Student: An arginine stands out beside a pair of leucines on a helix of our target, a DUF7053 domain-containing protein from Diaporthales. What would a minibinder need to fit this protein?

The target is: MAKDQTLQYTTEVKGNVTAEQAVAALQDHQFFLDTDPNLISSRTDTLPKDGKLHTIPEAVQAIKKGDTRCYEVVDKVPGVALFAKLLPGLGTITNHYQITDTNDGIFVYLQAALGVSQERRWEVVEDKDGLCIVEYVTISCSRLLYESVKGQQDAHWKDVHGQYARKMGGEVGNQYSS

The starting binder, 67 residues long, is: MSKEEKIRELKEKLEETLEKIDEVMDKLEEAKAQGSSPERIQELTQELNFHLRRAGDLNNQIEELMQ

Co-folded model of the target and the binder:
């Protein structure tokens, strides 16, 4: 399996946006799903099809608010040559999300095709210098796929964070990743 | 076996196959770095292609069951 490295993506949010407004925006699950550029359809599920809820990290469990919600999402197969080679004849794939609200944002687990999974932690950070949204992403997959999956994240994260900044009623400030 | 259990079994097989792909890719990179024969390179490439096809087939079976 590819090395699991936590990626961090930070966007400063300018304007008159409270932490409560920012957390509420992150907790709009349909908005999160709609940021997917390949989305065809989504629906609520009651349980994962393989019968197993993902074990949420202990630190996230300590701040969780309410039950995990499950979603089934139908996507177009990504237009990356490697996915087309590995999935010949498929027009769509089905992704499975488990989303849990936290006191400062959300935690998202994704099960995707070809054994790809991702953990995402979204949090609002506010101090006297301003408000930020921070996204942590851990990708678990074959080394064959890792650079392609990370590349898609790197190509799209700024636009996704920009959509959130505008949804919160603010403007995009400085954006940086590590 | 249940549909849930079959899905889990197929996911395990897919993970094993993806690990084999990683292993063969390591061998192929090592063989290139060492200047191995064209015959050895072709053997590893054929092994890689076998596992790539298997991974795709397993994924398709999982997708079918999850619909």
């Amino acid at each position: 399996m590819a090395k699991d490295q936590t990626l961090q993506y930070t966007t400063e949010v300018k304007g008159n946006v409270t932490a409560e407004q920012a957390v509420a925006a992150l907790q709009d699950h349909q908005f999160f799903l709609d940021t997917d550029p390949n989305l065809i359809s989504s629906r609520t599920d009651t349980l994962p099809k393989d019968g197993k809820l993902h074990t949420i990290p202990e630190a996230v469990q300590a701040i969780k608010k309410g039950d995990t919600r499950c979603y089934e999402v139908v996507d177009k197969v990504p237009g990356v040559a490697l996915f087309a080679k590995l999935l010949p004849g498929l027009g769509t794939i089905t992704n499975h999300y488990q989303i849990t609200d936290t006191n400062d944002g959300i935690f998202v687990y994704l099960q995707a095709a070809l054994g790809v999974s991702q953990e995402r932690r979204w949090e609002v950070v506010e101090d006297k210098d301003g408000l930020c949204i921070v996204e942590y992403v851990t990708i678990s997959c074959s080394r064959l796929l890792y650079e392609s999956v990370k590349g898609q994240q790197d190509a799209h994260w700024k636009d996704v964070h920009g959509q959130y900044a505008r949804k919160m009623g603010g403007e995009v400030g400085n954006q940086y990743s590590s | 076996m249940s549909k849930e259990e079959k899905i889990r079994e197929l996911k395990e097989k897919l993970e094993e196959t993806l690990e084999k792909i990683d292993e063969v890719m390591d061998k192929l990179e090592e063989a290139k770095a060492q200047g191995s024969s064209p015959e050895r390179i072709q053997e590893l490439t054929q092994e890689l292609n076998f596992h790539l096809r298997r991974a795709g087939d397993l994924n398709n079976q999982i997708e079918e069951l999850m619909q």

Tutor: Every structure and binding effect we discuss is inferred by computation, and none is measured. Each candidate is compared with the parent, the best design so far. The starting binder has no reliable placement on the target.

Student: What does R8M/K11A do in the binder's first helix?

Tutor: Predicted binding is weaker. Two positive side chains become nonpolar, but neither version docks convincingly, so contacts cannot explain the loss.

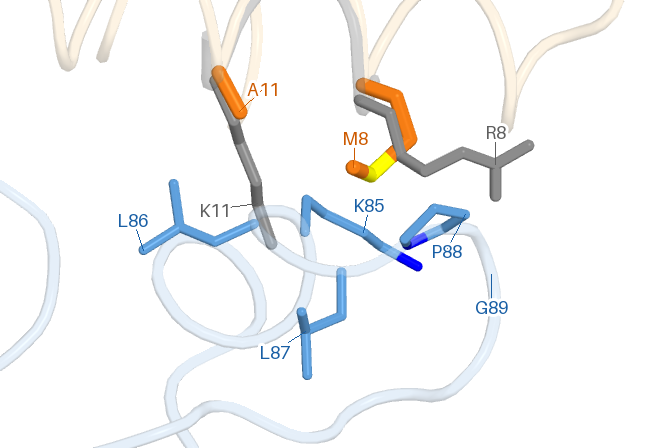
R8M/K11A near target K85, L86 and P88, with the old binder overlaid on the new pose; old side chains are gray, new ones orange and target residues blue. Dashes in these pictures mark polar contacts in a single prediction; the description keeps to bonds found in a majority of the models.

Student: And E63L, in the second helix?

Tutor: The predicted effect is negative. Leucine removes a charge, and the placement stays uncertain.

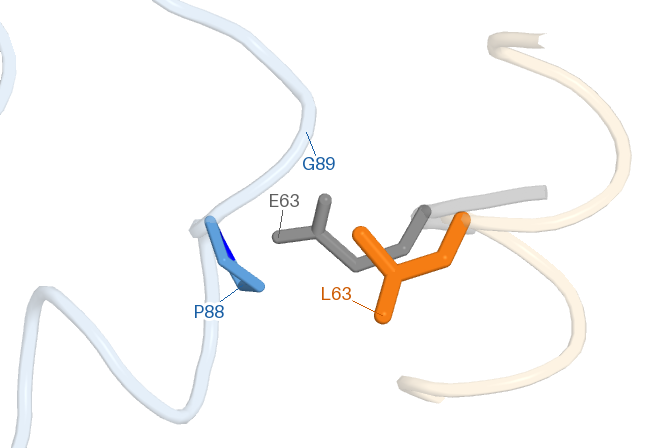
E63L near target P88 and G89, with the old binder overlaid on the new pose.

Student: What about L14I, in the first helix?

Tutor: Predicted binding is about the same, so L14 stays. Isoleucine only moves the side chain's branch point, and neither version has a dependable pose.

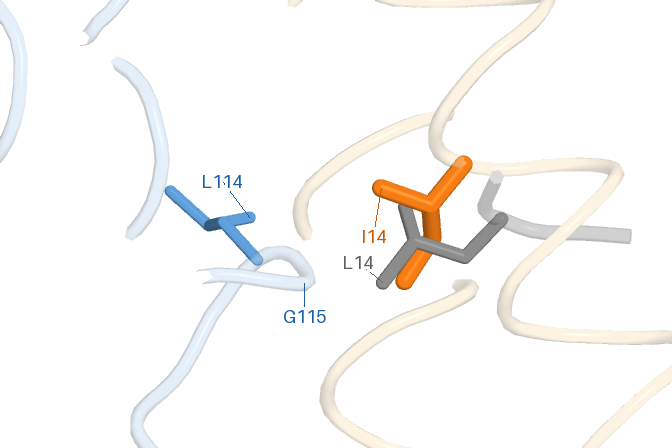
L14I with target L114 and G115.

Student: Next door, how does E15Y fare?

Tutor: The modelled interaction hardly changes. Where the glutamate has no settled placement, tyrosine rests against target M1 and G115 and hydrogen-bonds to the G115 backbone. Plausible contacts alone do not guarantee a gain, and the parent stays.

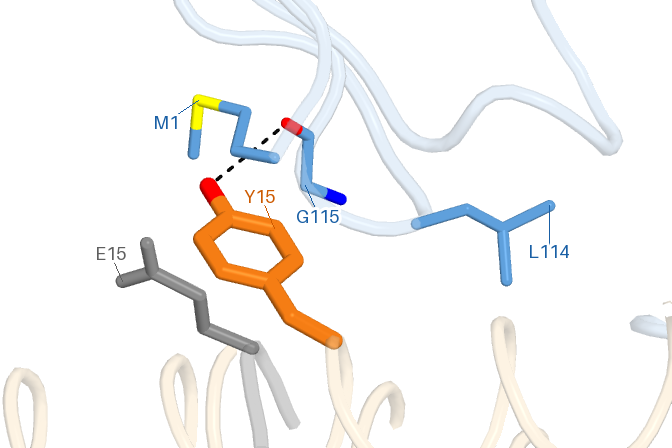
E15Y with target M1, L114 and G115.

Student: What happens with I21R, further along that helix?

Tutor: This candidate is less likely to bind, by the model. A charge may suit this hydrophobic position poorly, though neither pose is reliable enough to show why.

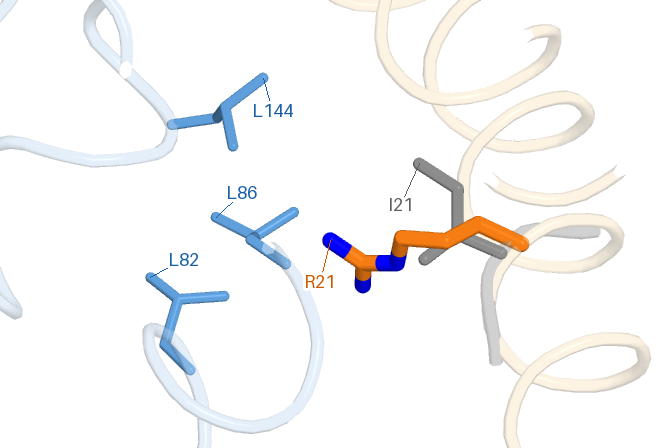
I21R near target L82, L86 and L144, with the old binder overlaid on the new pose.

Student: And E19D, also in the first helix?

Tutor: Predicted binding is stronger, and this becomes the parent. The binder now has a credible pose, with the shorter acid just brushing target S142. So faint a contact does not explain the gain.

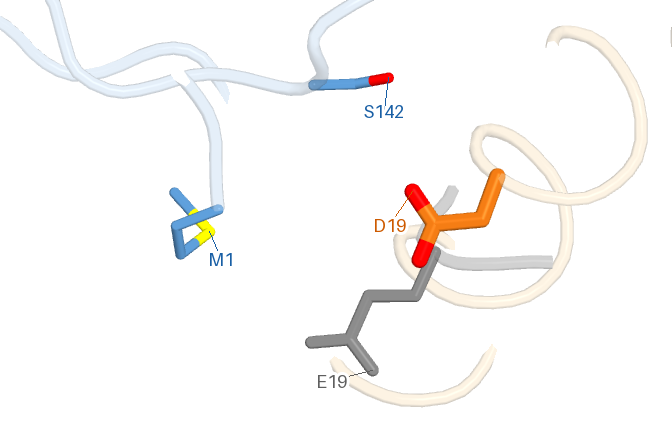
E19D with target M1 and S142.

Student: What about D22N/E63K, one substitution in each helix?

Tutor: The modelled interaction gets far weaker. In the parent, binder D22 forms a salt bridge with target R143 and lies against L144, while binder E63 grazes target L90, I93, T94 and A113. The candidate has no settled pose. Its shift toward positive charge may be unfavorable, but neither substitution can be blamed alone.

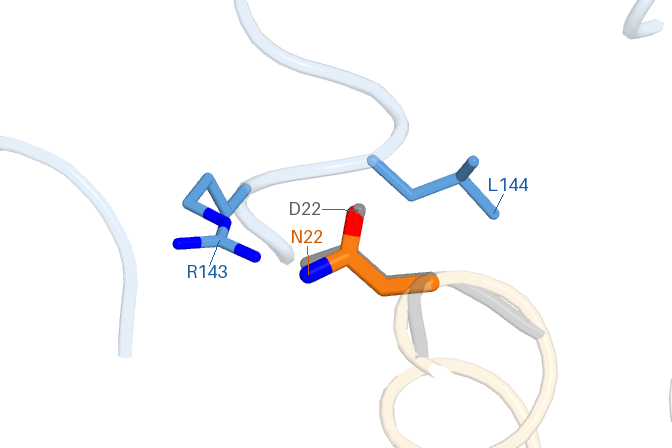
D22N near target R143 and L144, with the candidate overlaid on the parent's pose.

Student: What does L52F do in the second helix?

Tutor: Predicted binding is much stronger, and F52 is carried forward. Leucine contacts target K85 and L86; phenylalanine keeps both and also reaches L82. The broad ring probably covers more of this helical patch, where leucines and lysine's hydrocarbon stem offer nonpolar surface.

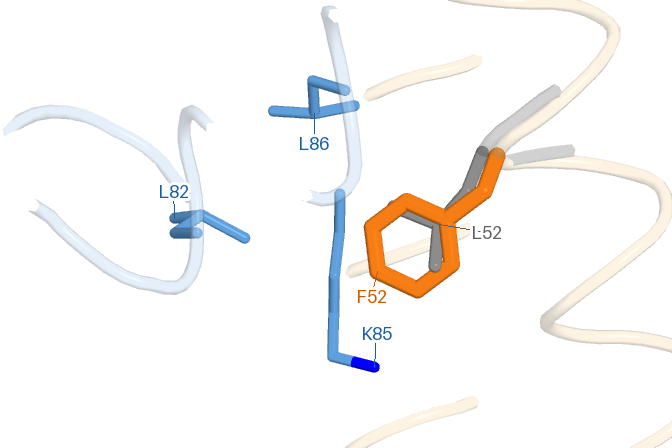
L52F with target L82, K85 and L86.

Student: How does D22T/A55K compare?

Tutor: It is far less likely to bind, by the model. The parent's D22 meets target R143 and L144, and its A55, in the second helix, skims target L86. With both replaced, the placement becomes unreliable. Lysine may crowd a nonpolar spot, and threonine tends to suit helices poorly, but their effects are not separated.

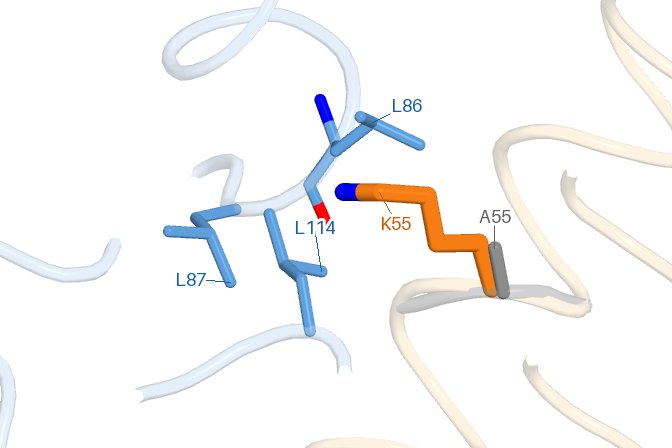
A55K near target L86, L87 and L114, with the candidate overlaid on the parent's pose.

Student: And L14Y?

Tutor: The predicted effect is strongly negative. Binder L14 nestles against target L114, whereas tyrosine leaves no trustworthy pose. The space may be too tight for a large, polar-tipped ring. That fits the neutral result for isoleucine, although that comparison involves a parent with no settled pose.

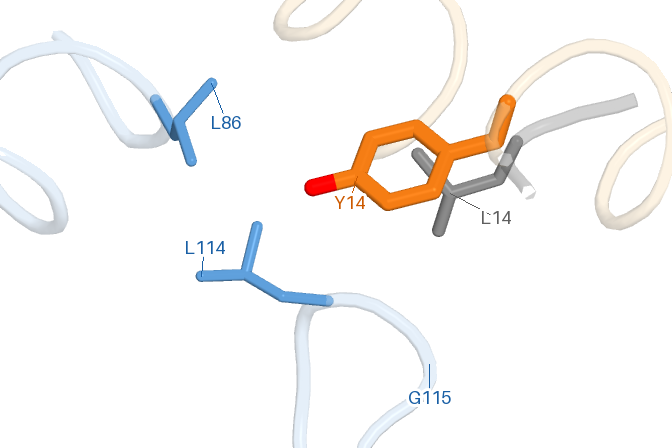
L14Y with target L86, L114 and G115.

Student: What comes of E4P/F52Y?

Tutor: Predicted binding is essentially unchanged, so the parent stays. Near the start of the first helix, proline touches target D50 and G51, as glutamate does. Tyrosine at 52 keeps target K85 and L86 but loses L82. Both substitutions could be neutral, or they could offset each other.

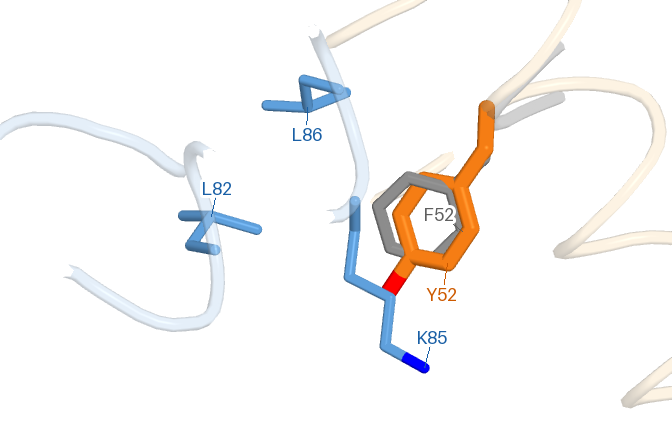
F52Y with target L82, K85 and L86.

Student: What about D22Y?

Tutor: The modelled interaction gets stronger, making this the parent. Tyrosine gives up aspartate's salt bridge but lies against both target R143 and L144, while binder D19 and E23 gain salt bridges to R143. The ring seems to supply packing while its neighbors pair with the charge. So position 22 need not be acidic, and losing that acid is not enough to explain the asparagine and threonine candidates.

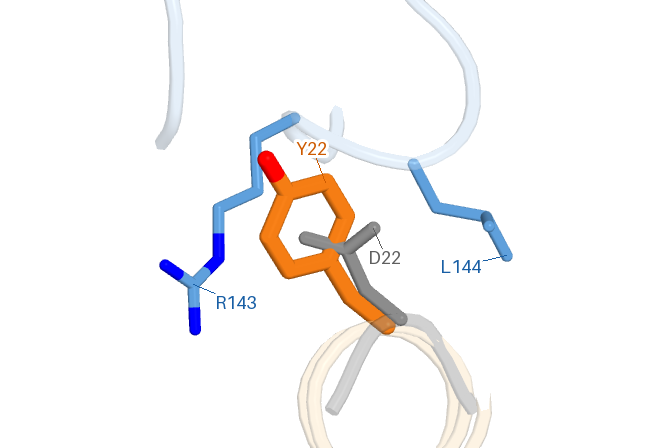
D22Y with target R143 and L144.

Student: And M66R, at the end of the second helix?

Tutor: The predicted effect is neutral, and M66 stays. Methionine contacts target K49 and H96, whereas arginine keeps only K49. Binder I7 also loses touch with target D50, which suggests that these contacts carry limited weight.

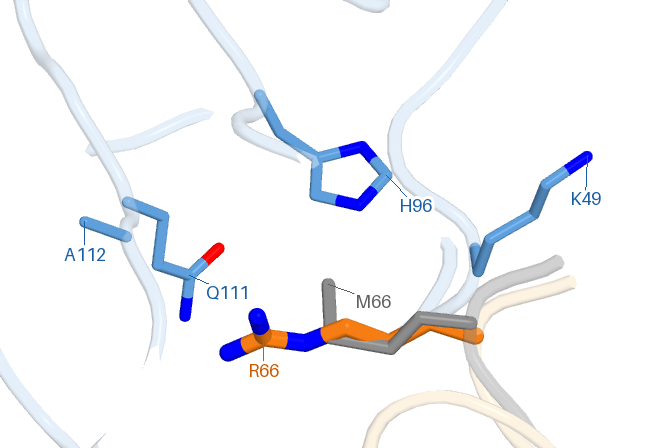
M66R with target K49, H96, Q111 and A112.

Student: How does E4P/G56R fare?

Tutor: Predicted binding is stronger, and both substitutions are kept. Proline retains glutamate's contact with target D50 but loses G51. In the second helix, glycine scarcely reaches target L86, whereas arginine lies along K85 and L86 and hydrogen-bonds to the K85 backbone. Arginine also favors helices more than glycine does. It is a plausible source of the gain, but no candidate isolates it.

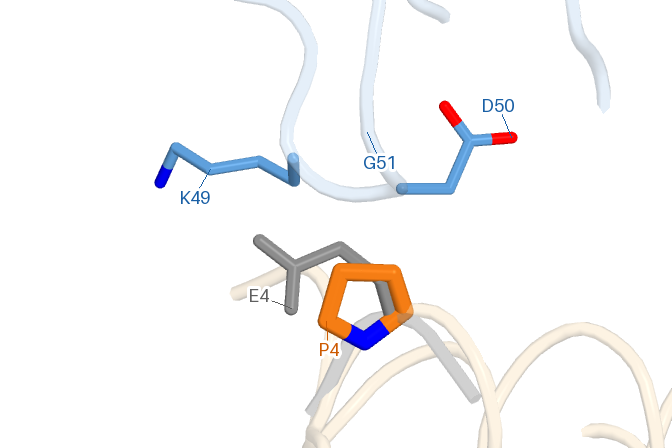
E4P with target K49, D50 and G51.

Student: What does E23D do in the first helix?

Tutor: The modelled interaction stays about level, so E23 remains. Either acid forms a salt bridge with target R143, suggesting that charge matters more than length here.

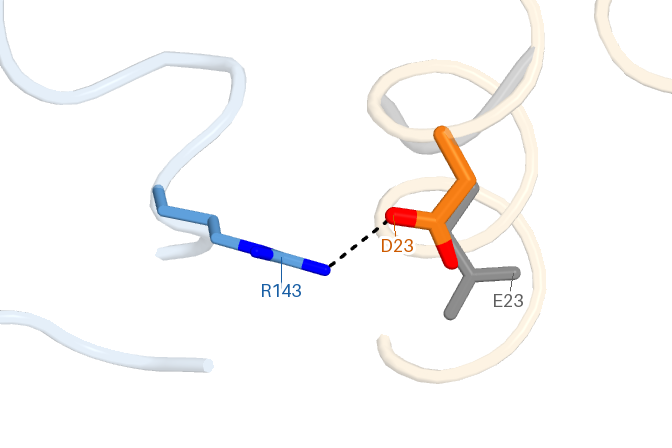
E23D with target R143.

Student: Which design is best overall?

Tutor: The one carrying E4P/E19D/D22Y/L52F/G56R. Its predicted binding is far stronger than the starting binder's, and its interface is modelled with confidence.

Its sequence is: MSKPEKIRELKEKLEETLDKIYEVMDKLEEAKAQGSSPERIQELTQELNFHFRRARDLNNQIEELMQ

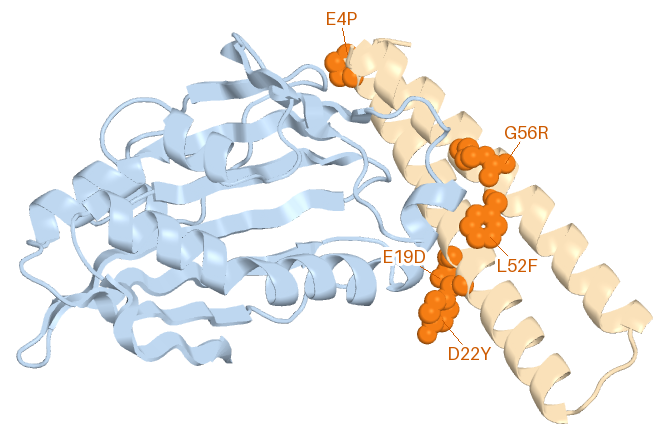
The final complex, with the target pale blue, the binder pale orange and the side chains that differ from the start as orange spheres.

Student: So what does this target want from a binder?

Tutor: The predictions favor nonpolar cover for its leucines and acids around its R143. The clearest gain comes from phenylalanine at binder position 52, against target L82, K85 and L86. Tyrosine at 22 suits target R143 and L144, supported by aspartate at 19 and either acid at 23.

Binder L14, L18 and I21 supply aliphatic packing against target L114, L86 and L144. Binder R56 and N59 add hydrogen bonds to the target backbone at K85 and L114, though R56 is judged only alongside P4, and L18 and N59 are never varied.

The predictions disfavor tyrosine at 14 and the pairs D22N/E63K and D22T/A55K. They also count against I21R, E63L and R8M/K11A, though only in a binder whose placement is uncertain.